The binder covers a surface of strands and adjoining loops on a bacterial DUF1203 domain-containing protein. Prolines and other nonpolar side chains make up much of this surface, interspersed with histidines and charged residues.

Target sequence: MWRRVPGLVVRGHGVASGRKNDPRFPGGTLRMQLPHFRARGLDLSAYYRGTINVCIAPHRYVVRRPRCTFRHVRWHPTEPAEDFSFFDTRLETADGRRYPGLIYYPHPETKPEHVQPPDVLEVLTVFIPGLRYGDPVHLETDPAQLDIVIREAPG

Starting binder sequence: METEYQKWRRKKRALVRRIFALQKEYHKNGDQKVAKKMFETVALLIKLAKERVKKGLKPAPGEKDDDDED

Predicted complex (target, then binder):
Amino acid sequence: MWRRVPGLVVRGHGVASGRKNDPRFPGGTLRMQLPHFRARGLDLSAYYRGTINVCIAPHRYVVRRPRCTFRHVRWHPTEPAEDFSFFDTRLETADGRRYPGLIYYPHPETKPEHVQPPDVLEVLTVFIPGLRYGDPVHLETDPAQLDIVIREAPG
Amino acid sequence: METEYQKWRRKKRALVRRIFALQKEYHKNGDQKVAKKMFETVALLIKLAKERVKKGLKPAPGEKDDDDED
Repeated sequence: MWRRVPGLVVRGHGVASGRKNDPRFPGGTLRMQLPHFRARGLDLSAYYRGTINVCIAPHRYVVRRPRCTFRHVRWHPTEPAEDFSFFDTRLETADGRRYPGLIYYPHPETKPEHVQPPDVLEVLTVFIPGLRYGDPVHLETDPAQLDIVIREAPG
Repeated sequence: METEYQKWRRKKRALVRRIFALQKEYHKNGDQKVAKKMFETVALLIKLAKERVKKGLKPAPGEKDDDDED
């Protein structure tokens, strides 16, 4: 059964999409990684080549059983190999439209830089016209893959 | 003169700034009173976003919307 959690679109580091213009990662890290994921059976070519960063604070996520995990991915000639997991998700915008997607999770223990806070999820989905920094969204998650610690606001 | 969309966007930006200030405070101390204020402020932002959709508010044709540049 899908869980639904409110979230807020936040700025990321800009490295995945290439907005940061880091010369080590022309076109962004995600663009460099996509052929490696495709080679391992995950084709993300229909998705926008960047992540939507969604803050779910004060909720937190707990990794359970990812849809898939790729280990020791050498996506860059000089950067260390990394582990990546993906989780099924849907992103719902304020107008009620739902977009299919994946939560993109570079494992913190293998990631040398730009580790996300534990209350921010990176979402891969199609390009969503008009979605902006500061927009509220909802994420639907599969608790068997990625659990959300949901606290009622009891006082 | 400020349009209805501009009034809505100003209110949205104010709520977003408040949420980020509360998040920063929450990260420092884990205060449950701050978490409660965050839930309340997010609920107000969601209500405001739904109001935009209901009223069909959007920028005028050709008007730039630089919200992500702040």

The binder is a 70-residue miniprotein that meets the target with two helices and an acidic tail. Helix 1 lies against the target's Leu8, Val10 and Gly134 and makes polar contacts with its Asp119 and Asp135. Helix 2 runs from the target's Ala57, Pro58 and His59, across Pro136 and His138, to Asp95, while the tail reaches the target's Arg11, Arg132 and Tyr133. All structures and binding effects described here are computed, not measured. Each candidate is built on the best design so far and compared with it.

## Candidate 1: Val42Leu

Val42Leu, in helix 2, gives a much better predicted binder. Valine makes no consistent contact with the target, whereas leucine rests against the target's Pro6. The extra carbon probably lets a nonpolar side chain span the gap to the proline ring. The substitution is carried forward.

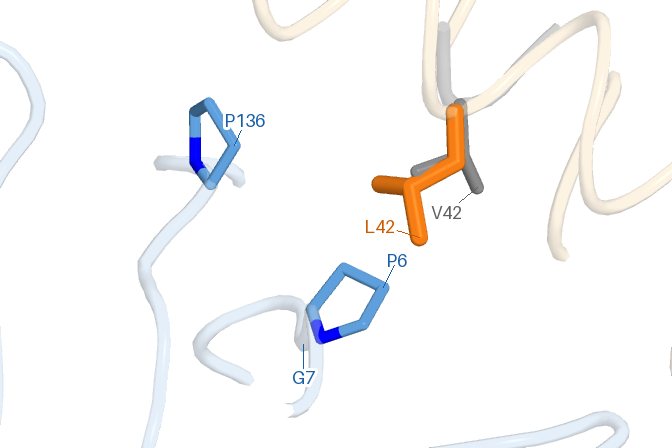
Val42Leu, with the old side chain in gray, the new one in orange, and target residues Pro6, Gly7 and Pro136 in blue. Here and below, any dashes link polar atoms that lie close in one sampled model; the text follows the consensus of the predictions, so the two can differ.

## Candidate 2: Val53Ala

With Val53Ala, late in helix 2, computed binding goes down sharply. Valine sits against the target's Ala94 and Asp95, but alanine only grazes Asp95. The binder's Val16 and Gln23 also lose contacts, which suggests that the bulk of valine helps seat the binder as a whole. Val53 stays.

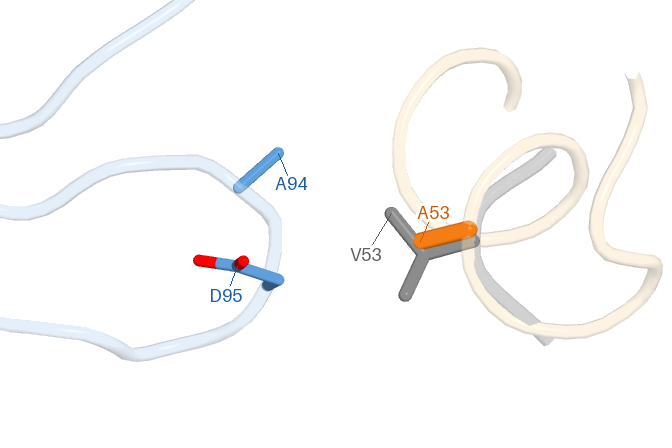
Val53Ala beside target residues Ala94 and Asp95.

## Candidate 3: Leu45Phe

Leu45Phe makes the design far less likely to bind, by the model. Leucine, in the middle of helix 2, lies against the target's Pro136. The variant cannot be placed reliably on the target, so its contacts are unknown. A rigid aromatic ring may be too large for the space, and leucine is retained.

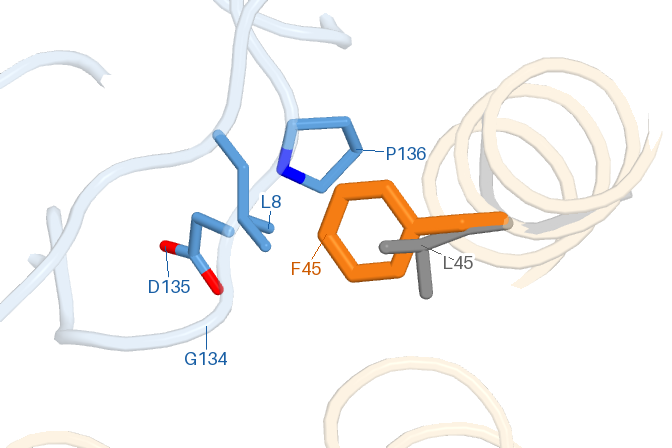
Leu45Phe, superimposed on the earlier design's pose, with target residues Leu8, Gly134, Asp135 and Pro136.

## Candidate 4: Asn29Asp

Asn29Asp, at the end of helix 1, leaves computed binding about the same. Asparagine has no stable partner on the target, and aspartate only brushes the target's Ala153 and Pro154. The added charge seems too peripheral to matter, and it is not adopted.

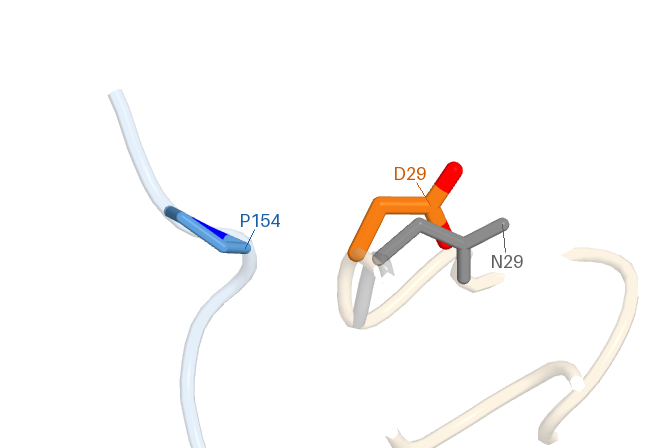
Asn29Asp near target residue Pro154.

## Candidate 5: Ala35Arg + Leu42Arg

Ala35Arg + Leu42Arg, both in helix 2, yields a much poorer predicted binder. Arg35 keeps alanine's contact with the target's Pro58 and adds contact with Ile150, a hydrogen bond to the Arg151 backbone and a salt bridge to Glu152. Arg42 still meets the target's Pro6 and hydrogen-bonds to the backbone of Gly7 and Val137.

Meanwhile, the binder's Val16 and Ile19 leave the target's Leu8, and its Ile46 leaves His138. The new polar bonds may not repay this lost packing and the cost of drawing charges out of water. Neither arginine can be blamed separately, and both are discarded.

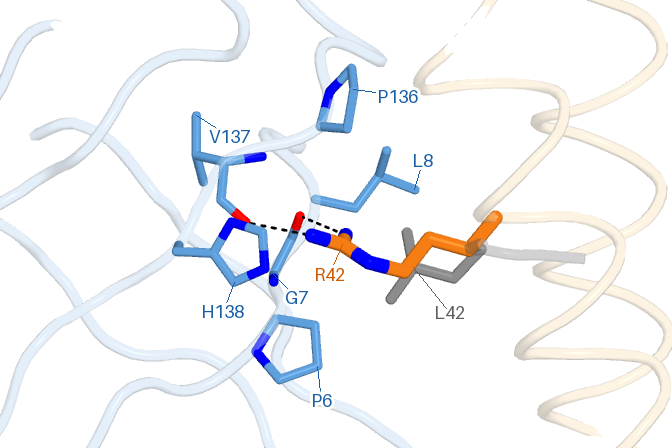
Leu42Arg among target residues Pro6, Gly7, Leu8, Pro136, Val137 and His138.

## Candidate 6: Phe39Thr + Glu69Asp

Computed binding is essentially unchanged by Phe39Thr + Glu69Asp. In helix 2, phenylalanine covers the target's Pro58, His59 and Ile150, while threonine scarcely reaches Pro58. In the tail, Asp69 forms a salt bridge with the target's Arg11 that glutamate lacks. A loss and a gain may cancel, or both may be small. The pair is not kept.

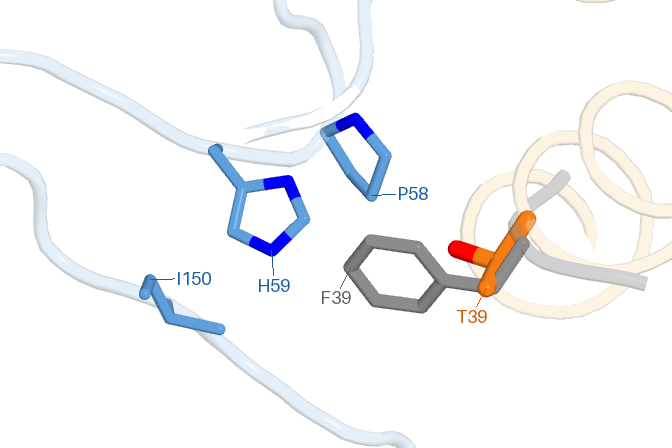
Phe39Thr with target residues Pro58, His59 and Ile150.

## Candidate 7: Asn29Ser + Met38Ala

The design carrying Asn29Ser + Met38Ala is a poorer predicted binder. Position 29 has no lasting target contact with either residue. In helix 2, methionine lies over the target's Ala57 and Pro58, and alanine reaches neither. Uncovering this nonpolar patch is the likelier cause, although the substitutions are not tested apart. Both are dropped.

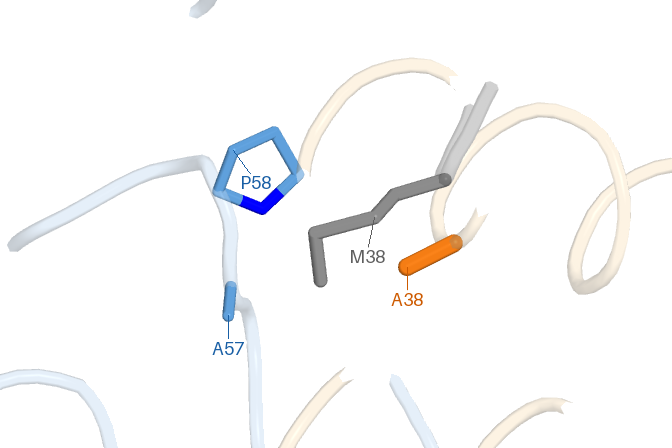
Met38Ala opposite target residues Ala57 and Pro58.

## Candidate 8: His27Phe + Glu69Asp

Computed binding goes down with His27Phe + Glu69Asp. The helix 1 histidine hydrogen-bonds to the target's Asp119, which a phenyl ring cannot do. Asp69, replacing an unengaged glutamate, this time only skims the target's Arg11 and Tyr133. Since Glu69Asp also occurs in the neutral candidate 6, the missing hydrogen bond is a plausible but unproven explanation. Neither substitution is retained.

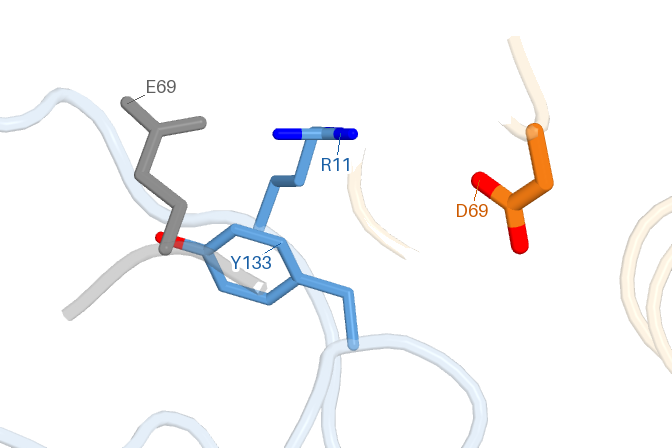
Glu69Asp, with the earlier binder superimposed on the new pose, near target residues Arg11 and Tyr133.

## Candidate 9: Gln23Val + Ile46Asn

By the model, Gln23Val + Ile46Asn is much less likely to bind. In helix 1, valine preserves glutamine's contact with the target's Ala57 but not its hydrogen bond to Asp119. In helix 2, asparagine preserves isoleucine's contact with the target's Pro136 but loses His138. Removing a polar bond and putting an amide at a packing position could each be costly. The best design so far stands.

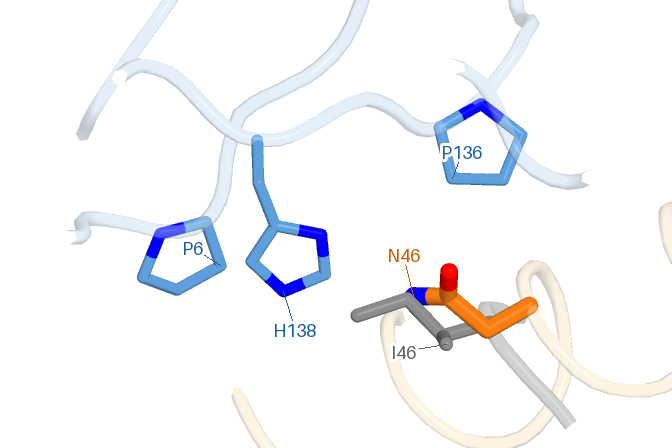
Ile46Asn with target residues Pro6, Pro136 and His138.

## Candidate 10: Lys12Asn + Ile46Met

Lys12Asn + Ile46Met lowers computed binding. Lysine in helix 1 touches the target's Gly134 and forms a salt bridge with Asp135, and the shorter, neutral asparagine does neither. Methionine extends the contacts of position 46 from the target's Pro136 and His138 to Ala94 and Val137. That wider reach may be outweighed by the lost charge pair, or by the binder's Gln23 releasing the target's Asp119. Both substitutions are set aside.

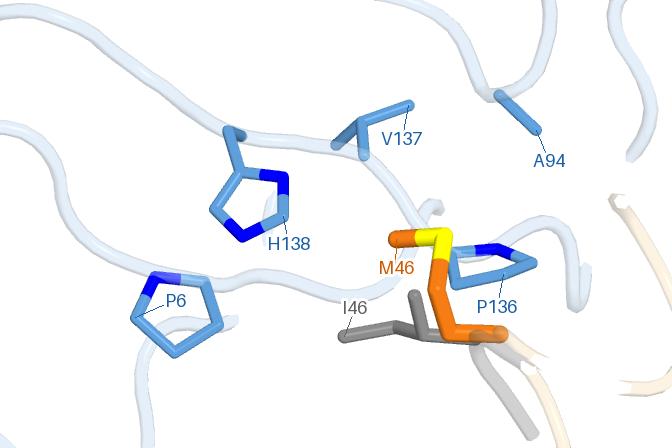
Ile46Met among target residues Pro6, Ala94, Pro136, Val137 and His138.

## Candidate 11: Gly30Met

Gly30Met, in the loop between the helices, produces a poorer predicted binder. A glancing contact with the target's Ala153 gives way to equally faint ones with its Arg60, Arg151 and Pro154, while the binder's Val16 and Gln23 lose contacts. Glycine permits backbone angles that other residues resist, so methionine may strain the turn. Gly30 remains.

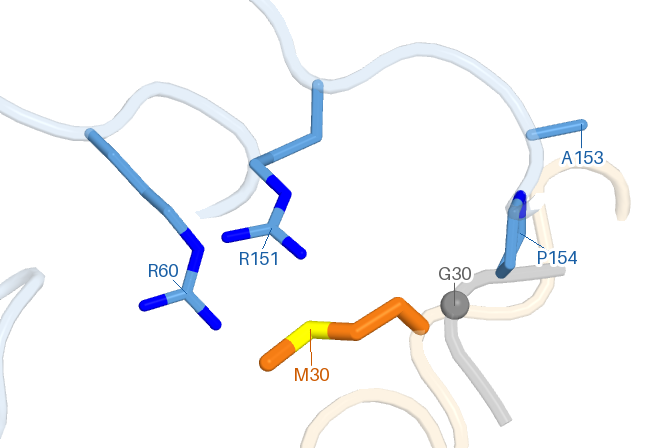
Gly30Met near target residues Arg60, Arg151, Ala153 and Pro154.

## Candidate 12: Phe39Leu + Asp65Glu

With Phe39Leu + Asp65Glu, computed binding goes up. Leucine holds on to the target's Pro58 but here gives up His59 and Ile150. In the tail, glutamate makes the same salt bridge to the target's Arg132 as aspartate, and elsewhere the binder's Ile19 loses the target's Leu8. These contacts do not explain the gain, which belongs to the pair. Both substitutions are carried forward.

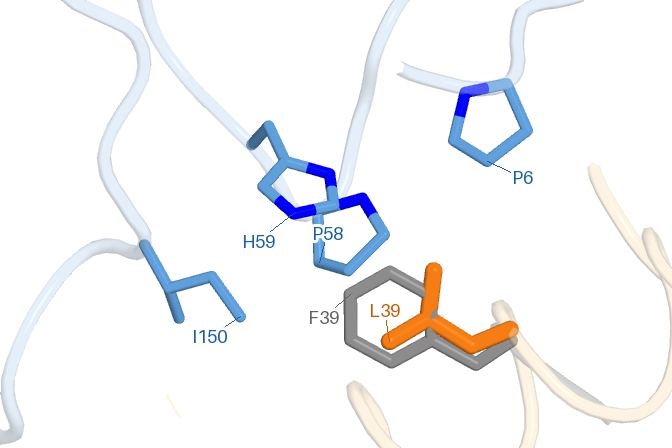
Phe39Leu with target residues Pro6, Pro58, His59 and Ile150.

## Candidate 13: Ile46Trp + Asp66Val

Ile46Trp + Asp66Val is more likely to bind, by the model. Tryptophan keeps isoleucine's contacts with the target's Pro136 and His138 and spreads onto Glu92, Thr93, Ala94 and Val137. Val66 lightly touches the target's Arg132, where aspartate has no regular contact. Nearby, the binder's Glu65 trades its salt bridge to Arg132 for a hydrogen bond from its own backbone, and its Asp68 pairs backbone to backbone with the target's Tyr133.

The broad indole ring, spanning two target strands, is a plausible source of the gain, but the rearranged tail may contribute. Both substitutions join the best design so far.

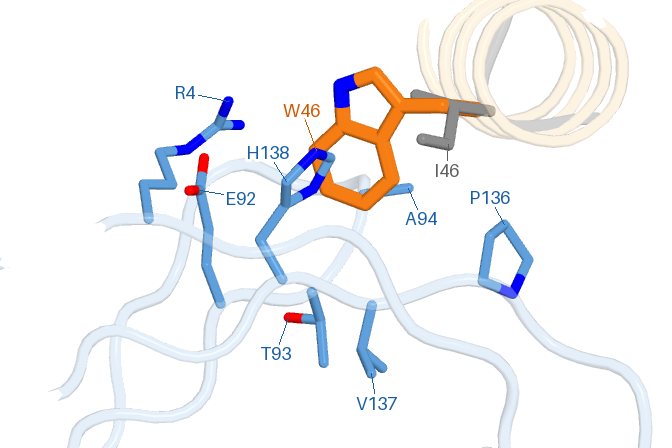
Ile46Trp among target residues Glu92, Thr93, Ala94, Pro136, Val137 and His138.

## Candidate 14: Gln23Arg + Trp46Leu

Gln23Arg + Trp46Leu is about as good a predicted binder as the best design so far. Arginine stays on the target's Ala57, adds Cys55, and turns the hydrogen bond with Asp119 into a salt bridge. Leucine retains the target's Ala94, Pro136 and His138 but loses Glu92, Thr93 and Val137. The charge pair may offset the smaller footprint. Gln23 and Trp46 stay in place.

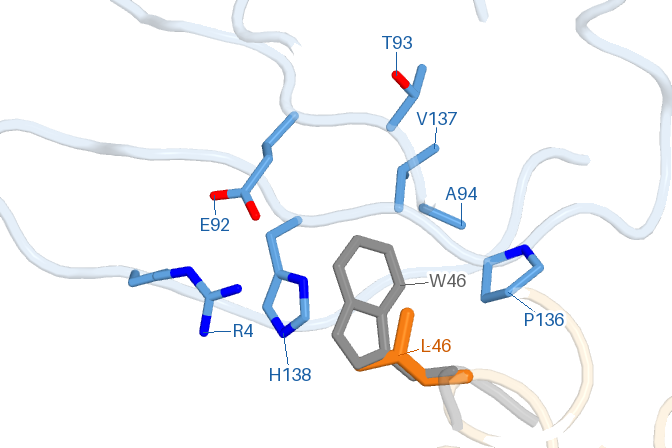
Trp46Leu with target residues Glu92, Thr93, Ala94, Pro136, Val137 and His138.

## Candidate 15: Lys12Tyr

Lys12Tyr makes binding less likely, by the model. Lysine hydrogen-bonds to the backbone of the target's Gly134 and pairs with the charge of Asp135. Tyrosine instead offers Asp135 a neutral hydrogen bond and leans on Pro136. Contacts shift along helix 1, where Gln23 loses its bond to the target's Asp119. As in candidate 10, a positive charge seems to suit this site, and lysine is kept.

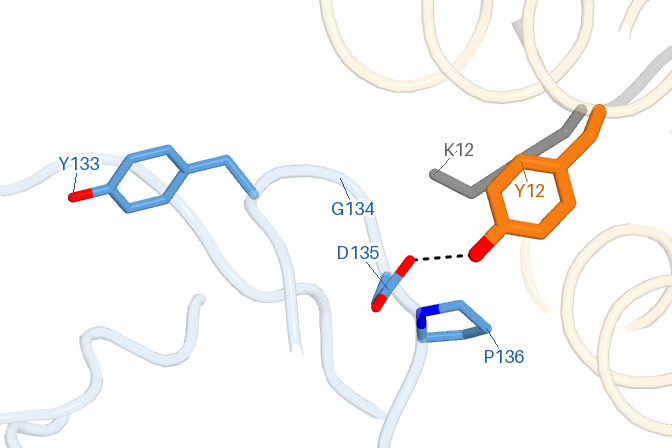
Lys12Tyr beside target residues Tyr133, Gly134, Asp135 and Pro136.

## Candidate 16: Ala49Val

Computed binding falls steeply with Ala49Val, in helix 2. Both side chains touch the target's Pro136, but with valine the binder's Trp46 loses the target's Glu92 and Thr93, and the binder's Val53 loses Ala94. The branched side chain probably props the helix away from the surface, and valine also favors helices less than alanine does. Ala49 is retained.

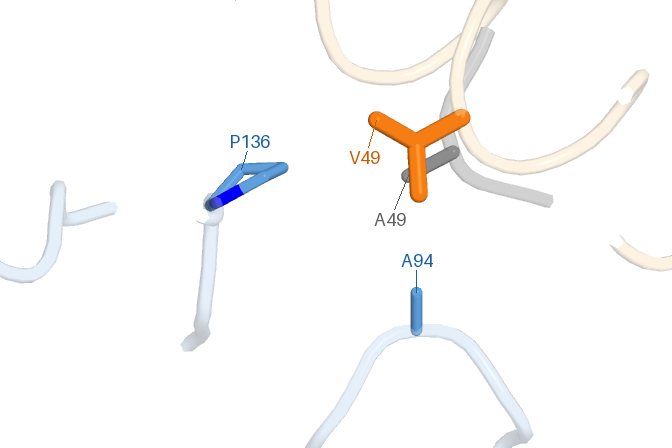
Ala49Val with target residues Ala94 and Pro136.

## Candidate 17: Trp46Phe + Val66Gln

Trp46Phe + Val66Gln results in a poorer predicted binder. Phenylalanine keeps the target's Pro136, Val137 and His138 and gains Pro6, but no longer reaches Glu92, Thr93 or Ala94. Gln66 loses valine's slight contact with the target's Arg132, and the binder's Glu65 reverts to its salt bridge. The smaller ring may be responsible, though the tail changes too and leucine is tolerated alongside Arg23. Neither substitution is adopted.

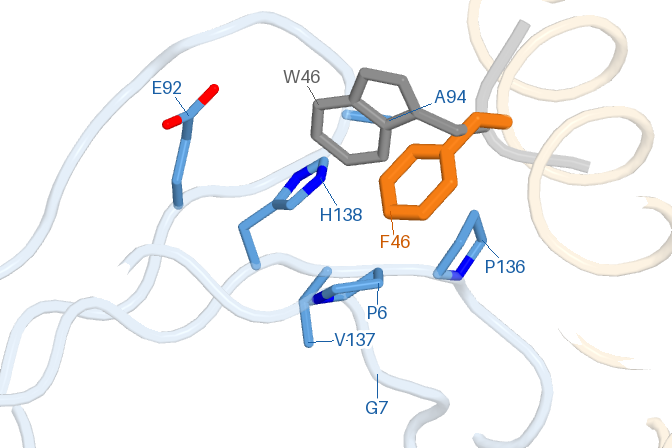
Trp46Phe among target residues Pro6, Glu92, Ala94, Pro136, Val137 and His138.

## The resulting design and the target's preferences

Candidate 13 is the best design overall and a much better predicted binder than the start. It carries Phe39Leu + Val42Leu + Ile46Trp + Asp65Glu + Asp66Val, and its interface is modelled with confidence.

Final binder sequence: METEYQKWRRKKRALVRRIFALQKEYHKNGDQKVAKKMLETLALLWKLAKERVKKGLKPAPGEKEVDDED

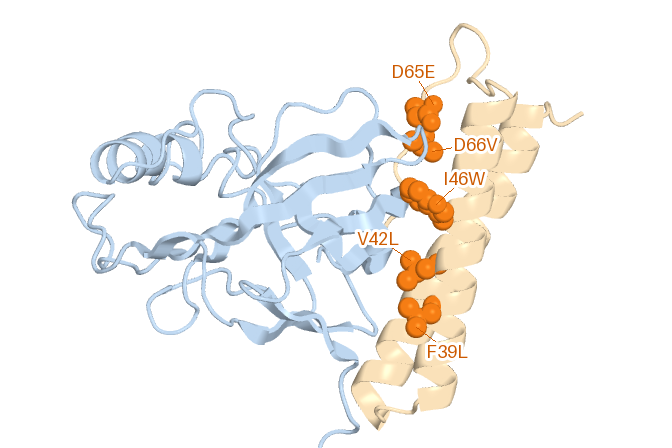
The final complex, with the target in pale blue, the binder in pale orange, and side chains that differ from the start as orange spheres.

The predictions favor a nonpolar face on binder helix 2 with closely matched side-chain sizes. Leucine at position 42 gives the clearest gain, although its contact with the target's Pro6 is not a persistent feature of the final model. Around the target's Pro136, the preferred binder residues are Leu45, a small Ala49 and a large hydrophobic residue such as Trp46. Binder Val53 covers the target's Ala94 and Asp95, while binder Met38 and Leu39 cover the patch around its Pro58, with position 39 appearing fairly tolerant.

On helix 1, the predictions favor partners for the target's acids: a positive side chain at position 12 for Asp135, and hydrogen-bond donors at 23 and 27 for Asp119. The binder's Val16 and Phe20 lie on the target's Leu8 but are never varied. The acidic tail complements the target's Arg11 and Arg132, though its individual contacts shift readily.

The binder changes to avoid, by the model, are added bulk at 45 or 49, a shorter side chain at 53, tyrosine at 12 and methionine in place of the turn's Gly30. Paired substitutions also argue, less directly, against arginines at 35 and 42, alanine at 38, phenylalanine at 27 and asparagine at 46. On this surface, new contacts do not reliably raise computed binding, particularly when they displace the packing of neighboring residues.